# Designing a minibinder against a DNA repair methyltransferase

The target is methylated-DNA--protein-cysteine methyltransferase, which repairs DNA by transferring a stray methyl group onto one of its own cysteines. The site centres on an arginine-rich helix with an exposed tryptophan, along with the loop leading into it.

Target sequence: MRFDELVYAVVRQIPRGRVASYGQVALLCGNPRASRAVGWALRRNPAPGEEIPCHRVVNREGRLAPAFAFGGPDAQRSLLEAEGVAVDDEGFVDMERYAWYGPTEPPGR

Starting minibinder, 71 residues: SREEVRSFVRIIRSILRILERRARNNREAREIIDDIYELLQELEEGGDEDAEDLMEEILILLNFAIQAIQQ

Folding the sequences together gives this model.
């Protein structure tokens, strides 16, 4: 399976109201180092349907993406807040509260 | 091993020189190529920890850059 297909399969599993870091997605895809490649896979999704909730991916500290494809961090904030994820004034999500670390078992390979 | 790292870096740099010429007017490909150069520097400056994972990420990004050029 291609790496970008793995990324999309993992991101699809992030529950509404939760977020995952690029590093957590990379870990679940089988290479914990590959957070930049995760970022590129999400940016290159040419038709992000409702199936791929890219807005639920944030950095390790919980910071929203500066160049989020949906109109920057304000658009990502609106999507997250609509799901009940609080975003502070500086654009950070409380990762202790909202981080998702995957299912009990990793996605298929 | 450091020998495998040096060989890998040499090969990837040679491929990147070719891709840069093809990416002259392709912003996406250029940005991916820049990320690859940063990872190569990390690989050269780092120890053997994470080297295999870094090499794998570099190959994934190389594939993304090639795809961006072909579109």
């Amino acid at each position: 399976m291609r790496f970008d297909e793995l990324v999309y399969a993992v991101v699809r599993q992030i529950p509404r109201g939760r977020v995952a870091s690029y590093g957590q997605v990379a870990l679940l895809c089988g290479n914990p180092r590959a957070s930049r490649a995760v970022g590129w896979a999400l940016r290159r999704n040419p038709a992000p349907g409702e199936e791929i909730p890219c807005h639920r991916v944030v950095n390790r500290e919980g910071r929203l993406a500066p160049a989020f494809a949906f109109g920057g961090p304000d658009a990502q904030r609106s999507l997250l807040e609509a799901e009940g994820v609080a975003v502070d004034d500086e654009g950070f999500v409380d990762m202790e509260r909202y981080a998702w670390y995957g299912p009990t078992e990793p996605p298929g390979r | 091993s450091r020998e495998e790292v040096r060989s890998f870096v040499r090969i990837i740099r040679s491929i990147l020189r070719i891709l840069e010429r093809r990416a002259r007017n392709n912003r996406e490909a250029r940005e991916i190529i820049d990320d690859i150069y940063e990872l190569l520097q990390e690989l050269e400056e780092g120890g053997d920890e994470d080297a295999e994972d870094l090499m794998e990420e570099i190959l994934i990004l190389l594939n993304f850059a090639i795809q961006a050029i072909q579109q």

The binder meets this site with its second and third helices. Helix 2 faces target R33, R36 and W40, while helix 3 runs from target N31 past A37 to R44. Each trial mutates the best design so far, called the template. All structures and outcomes here are computed, and none is measured in a laboratory.

1. Scoring of Q67E against the target places it above the starting design in predicted binding. On binder helix 3, Q67 hydrogen bonds to target R44, whereas E67 forms salt bridges with both R44 and R2. Glutamate is about the size of glutamine, so the gain probably comes from setting a negative charge between positive side chains. Binder F64 loses its contact with target A37 along the way. Q67E joins the template.

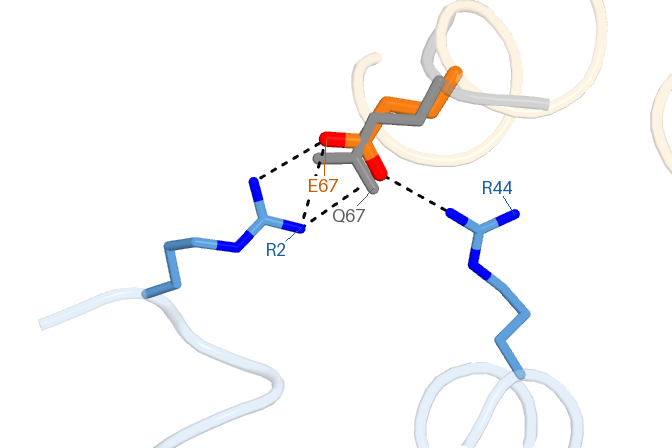
Q67E beside target R2 and R44, with the old side chain in gray, the new one in orange and target residues in blue. Here and below, any dashes link polar atoms that lie close in one sampled model; some don't hold up in repeat predictions, and the text doesn't count them.

2. The E57Q variant is predicted to leave this binder less able to bind the target. E57, on helix 3, rests against target A34 and hydrogen bonds to the backbone of R36 and A37. Glutamine keeps these contacts and adds a bond to the backbone of target R33, while binder F64 regains A37. The likely cost is the missing charge: the start of a helix, with its exposed backbone NH groups, suits a carboxylate. E57 stays.

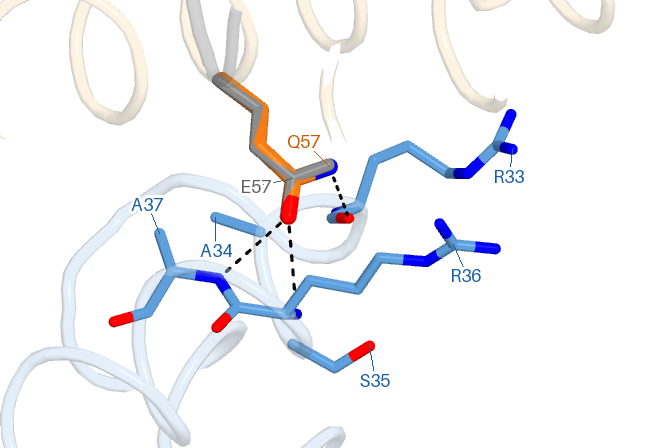
E57Q beside target R33 through A37.

3. Our model suggests that E57Y greatly hinders recognition of the target. The variant cannot be placed reliably, so its contacts are unknown. A bulky, neutral tyrosine probably cannot reproduce the way glutamate fits against the backbone of target R36 and A37. The template is unchanged.

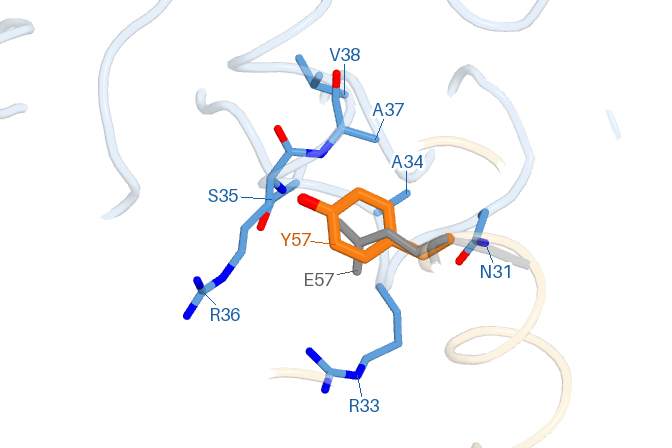
E57Y laid onto the template's pose, near target N31 and R33 through V38.

4. E57L is predicted to weaken binding to the target sharply. Again, no dependable arrangement of the complex emerges. Leucine is smaller than tyrosine, but its side chain cannot hydrogen bond at all. Together, the substitutions suggest that position 57 needs to bond with the target backbone and does so best when charged. The template keeps glutamate.

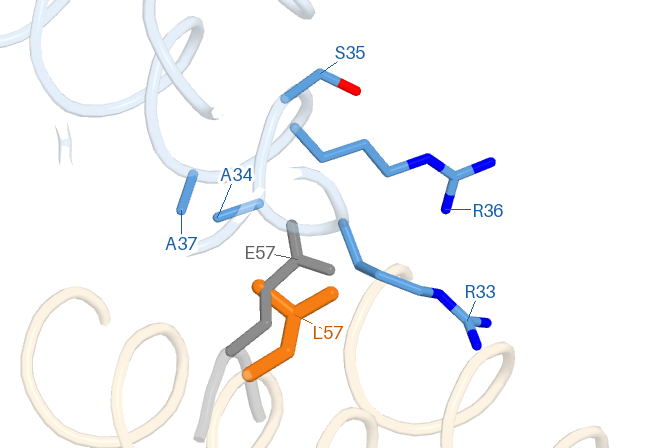
E57L beside target R33 through A37.

5. According to the prediction, the I32P variant binds the target far worse than the template. I32 lies against target W40, and with proline there the binder finds no convincing position. Proline lacks the backbone NH that a helix relies on, so it may distort helix 2 and displace neighbouring contacts too. The mutation is dropped.

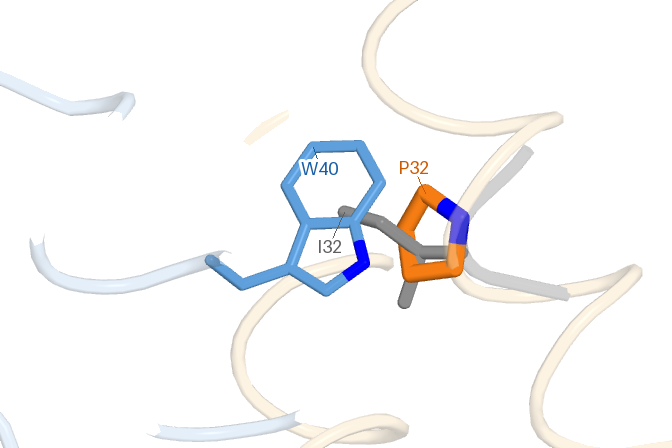
I32P beside target W40.

6. In the variant combining D35H, D53T and E57Q, the modelled bond with the target is far weaker than in the template. Binder D35 ordinarily pairs with target R36 and hydrogen bonds to W40, D53 lies against target N31 and R33, and E57 holds the start of the target helix. The variant has no reliable placement. Stripping three acids from a surface facing arginines is a plausible cause, though no single mutation can take the blame. None is kept.

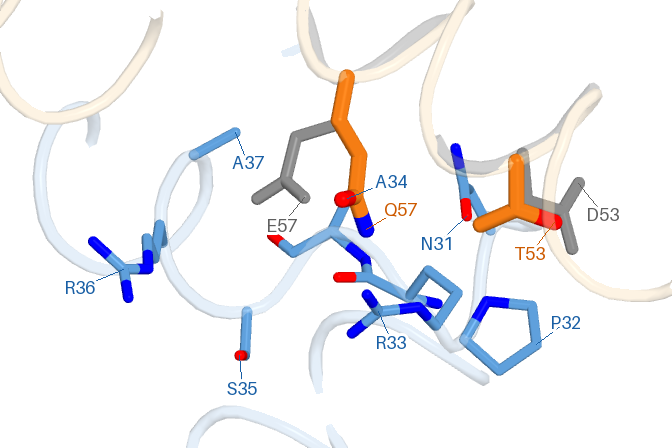
E57Q and D53T laid onto the template's pose, beside target N31 through A37.

7. Scoring of D35N, E42D and E56H together places the variant far below the template in predicted binding. N35 keeps the hydrogen bond to target W40 but loses the salt bridge to R36. Further along helix 2, the shorter D42 gives up its salt bridge to target R33 and only grazes R36. On helix 3, H56 still hydrogen bonds to target N31. The lost charge pairs seem the likeliest explanation, and the template stands.

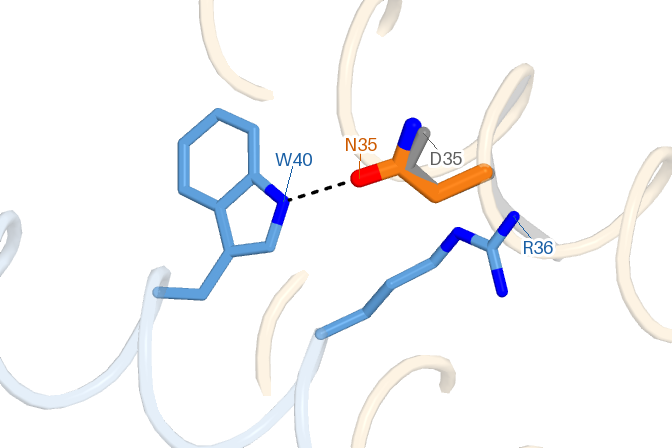
D35N beside target R36 and W40.

8. The D35E variant is expected to leave this binder less able to bind the target. Glutamate preserves the charge and the hydrogen bond to target W40, and even leans on that ring, but it no longer touches or pairs with R36. The shorter aspartate apparently has the reach to serve both partners at once, so D35 remains.

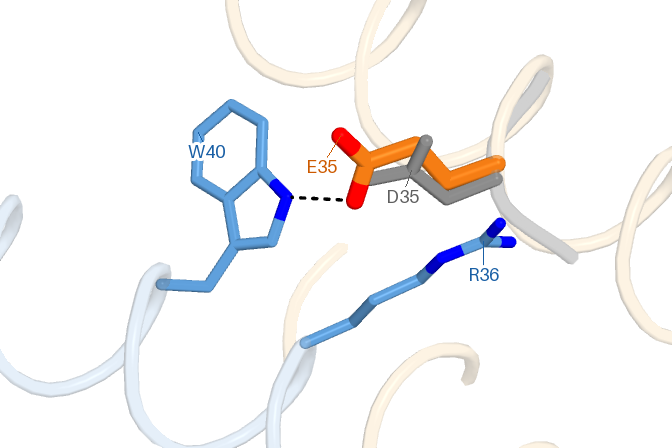
D35E beside target R36 and W40.

9. Our model suggests that L39A enhances recognition of the target. L39, on helix 2, presses against target R36, which alanine hardly reaches. Helix 3 takes over: binder E57 now lies against R36 and forms a salt bridge with it, while binder L61 trades contact with target W40 for R36. Trimming the leucine may give the arginine room to settle among better partners. L39A is carried forward.

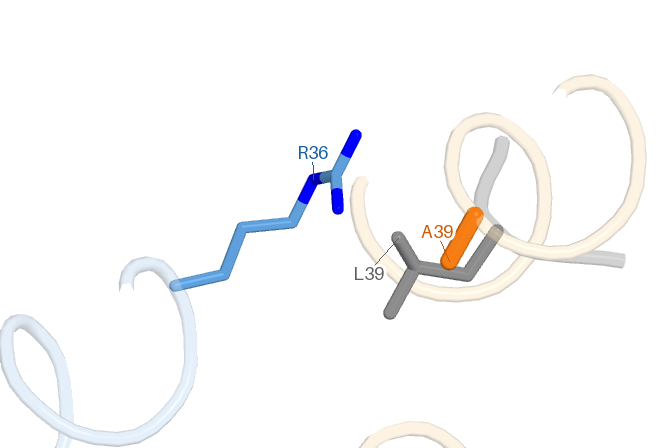
L39A beside target R36.

10. L61D greatly weakens computed binding to the target. L61 sits in the middle of the helix 3 face, against target R36 and A37, and the aspartate variant yields no trustworthy complex. Even near an arginine, an acid is probably costly here, since it replaces nonpolar packing with a partly buried charge one turn from binder E57. L61 stays.

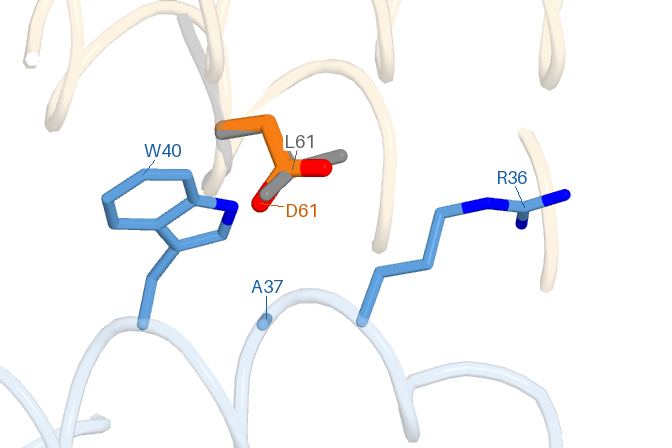
L61D laid onto the template's pose, near target R36, A37 and W40.

11. According to the prediction, the F64Y variant binds the target about as well as the template. F64, on helix 3, nestles among target D4, A37, W40, A41 and R44. Tyrosine keeps all of these but D4, suggesting that the shared aromatic ring does the work and the hydroxyl adds little. The template retains F64.

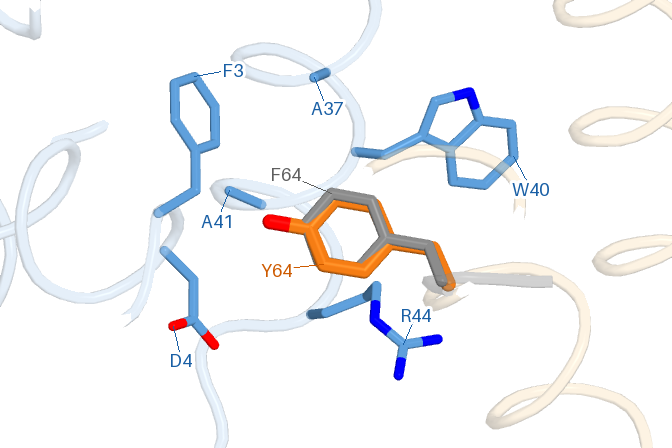
F64Y among target F3, D4, A37, W40, A41 and R44.

12. With E28I, E31M and I32M together, the modelled bond with the target is about as strong as in the template. These helix 2 positions all touch target W40 before and after the change. The broad tryptophan ring seems to accept several kinds of neighbour, and making the patch greasier brings no net benefit. The set is not adopted.

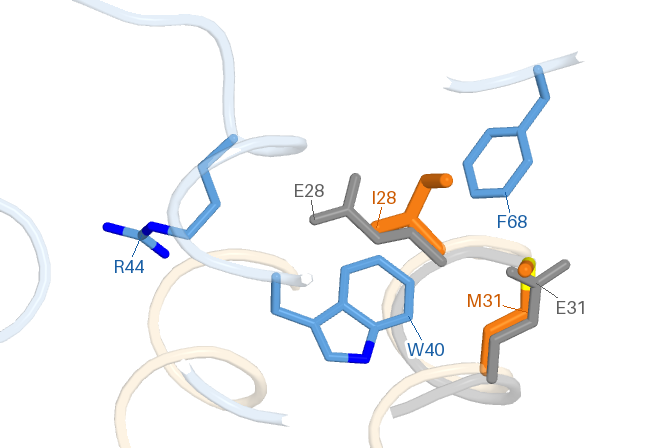
E31M and E28I near target W40, R44 and F68.

13. Scoring of E31M, D53L and N63T together places the variant above the template in predicted binding. M31 keeps contact with target W40 and also reaches F68. L53 retains its contacts with target N31 and R33, including a backbone hydrogen bond to N31, and adds P32. Binder position 63 makes no lasting contact either way. The extra nonpolar packing could explain the gain, but this trial cannot divide the credit. All three enter the template.

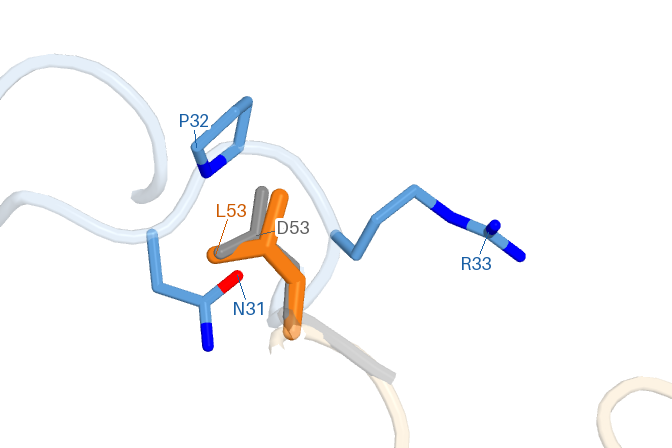
D53L beside target N31, P32 and R33.

14. The E3R variant is predicted to leave this binder about as able to bind the target as before. Binder position 3 is on helix 1, where neither side chain consistently meets the target, which is presumably why reversing the charge matters so little. E3 is retained.

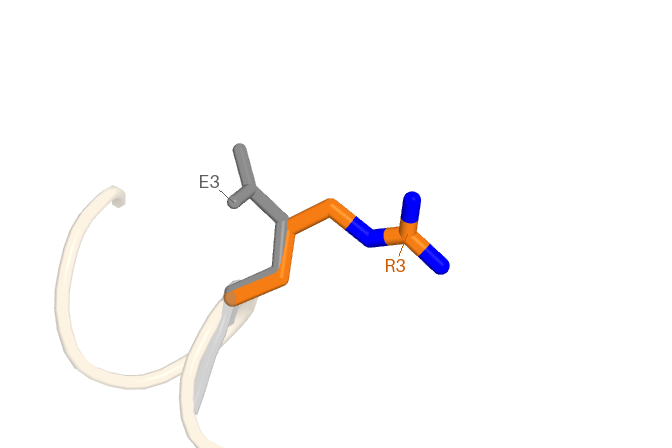
E3R, with no target residue close enough to be drawn.

15. Our model suggests that combining M31E, E44I and Q70N has little effect on recognition of the target. Restoring E31 loses target F68 but keeps W40, and binder positions 44 and 70 have no stable contacts before or after. This hints that M31 contributes little in trial 13 and that D53L matters more, although D53L is never tested alone. The template is unchanged.

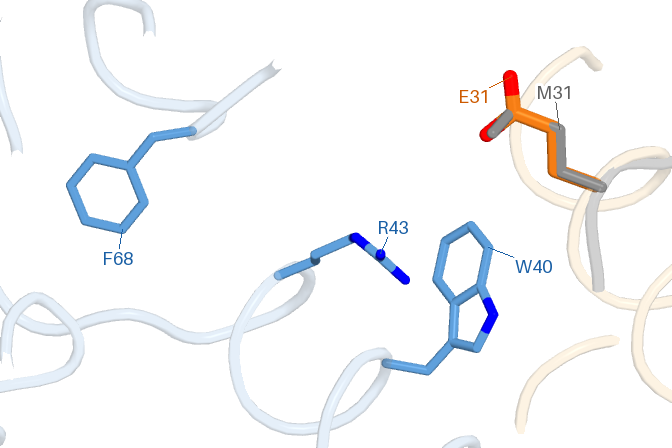
M31E near target W40, R43 and F68.

16. L61G is predicted to weaken binding to the target severely. Glycine gives up leucine's packing against target R36 and A37 and only brushes W40. The effects spread: binder E28 and M31 lose target W40, and E28 loses its salt bridge to R44. New contacts from binder D35 and E57 evidently do not compensate. Alongside L61D, this points to a need for nonpolar bulk here, though glycine may also loosen the helix. L61 stays.

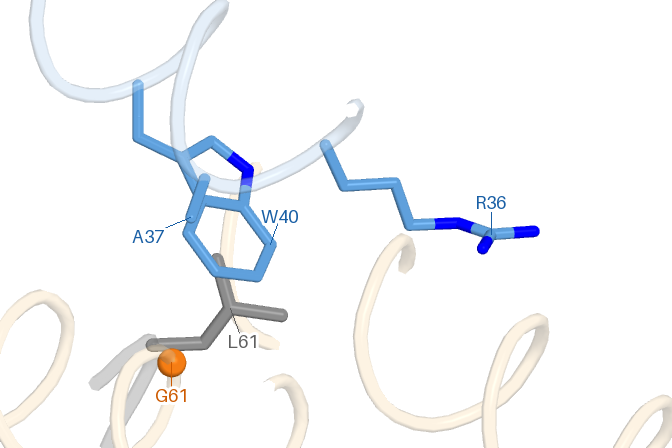
L61G near target R36, A37 and W40.

The best design overall comes from trial 13 and carries E31M, L39A, D53L, N63T and Q67E. It is predicted to bind far better than the starting design, with a confidently modelled interface.

Final sequence: SREEVRSFVRIIRSILRILERRARNNREARMIIDDIYEALQELEEGGDEDAELLMEEILILLTFAIEAIQQ

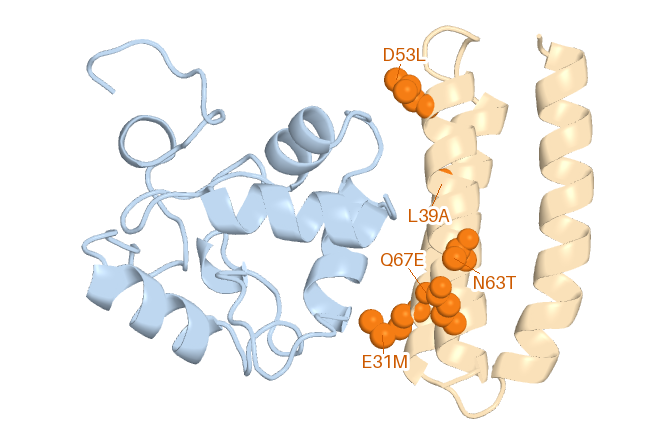
The whole final complex, with the target in pale blue, the binder in pale orange and side chains that differ from the start as orange spheres.

The predictions favor a binder that meets this target's arginines with well-placed acids. That means glutamate at 57 for the backbone of target R36 and A37, aspartate at 35 for R36 and W40, and glutamate at 67 for R2 and R44. Binder E28, E38, E42 and D50 supply further salt bridges, though their individual worth is untested.

Between these charges, the predictions favor leucine at 61, an aromatic ring at 64 and a small alanine at 39 beside target R36. Leucine at 53 probably helps against the target loop, while binder positions 28, 31 and 32 tolerate some variety around W40. The changes to avoid are replacing E57, lengthening D35, removing several interface acids from around target R33 and R36, putting an acid or glycine at 61, and interrupting helix 2 with proline.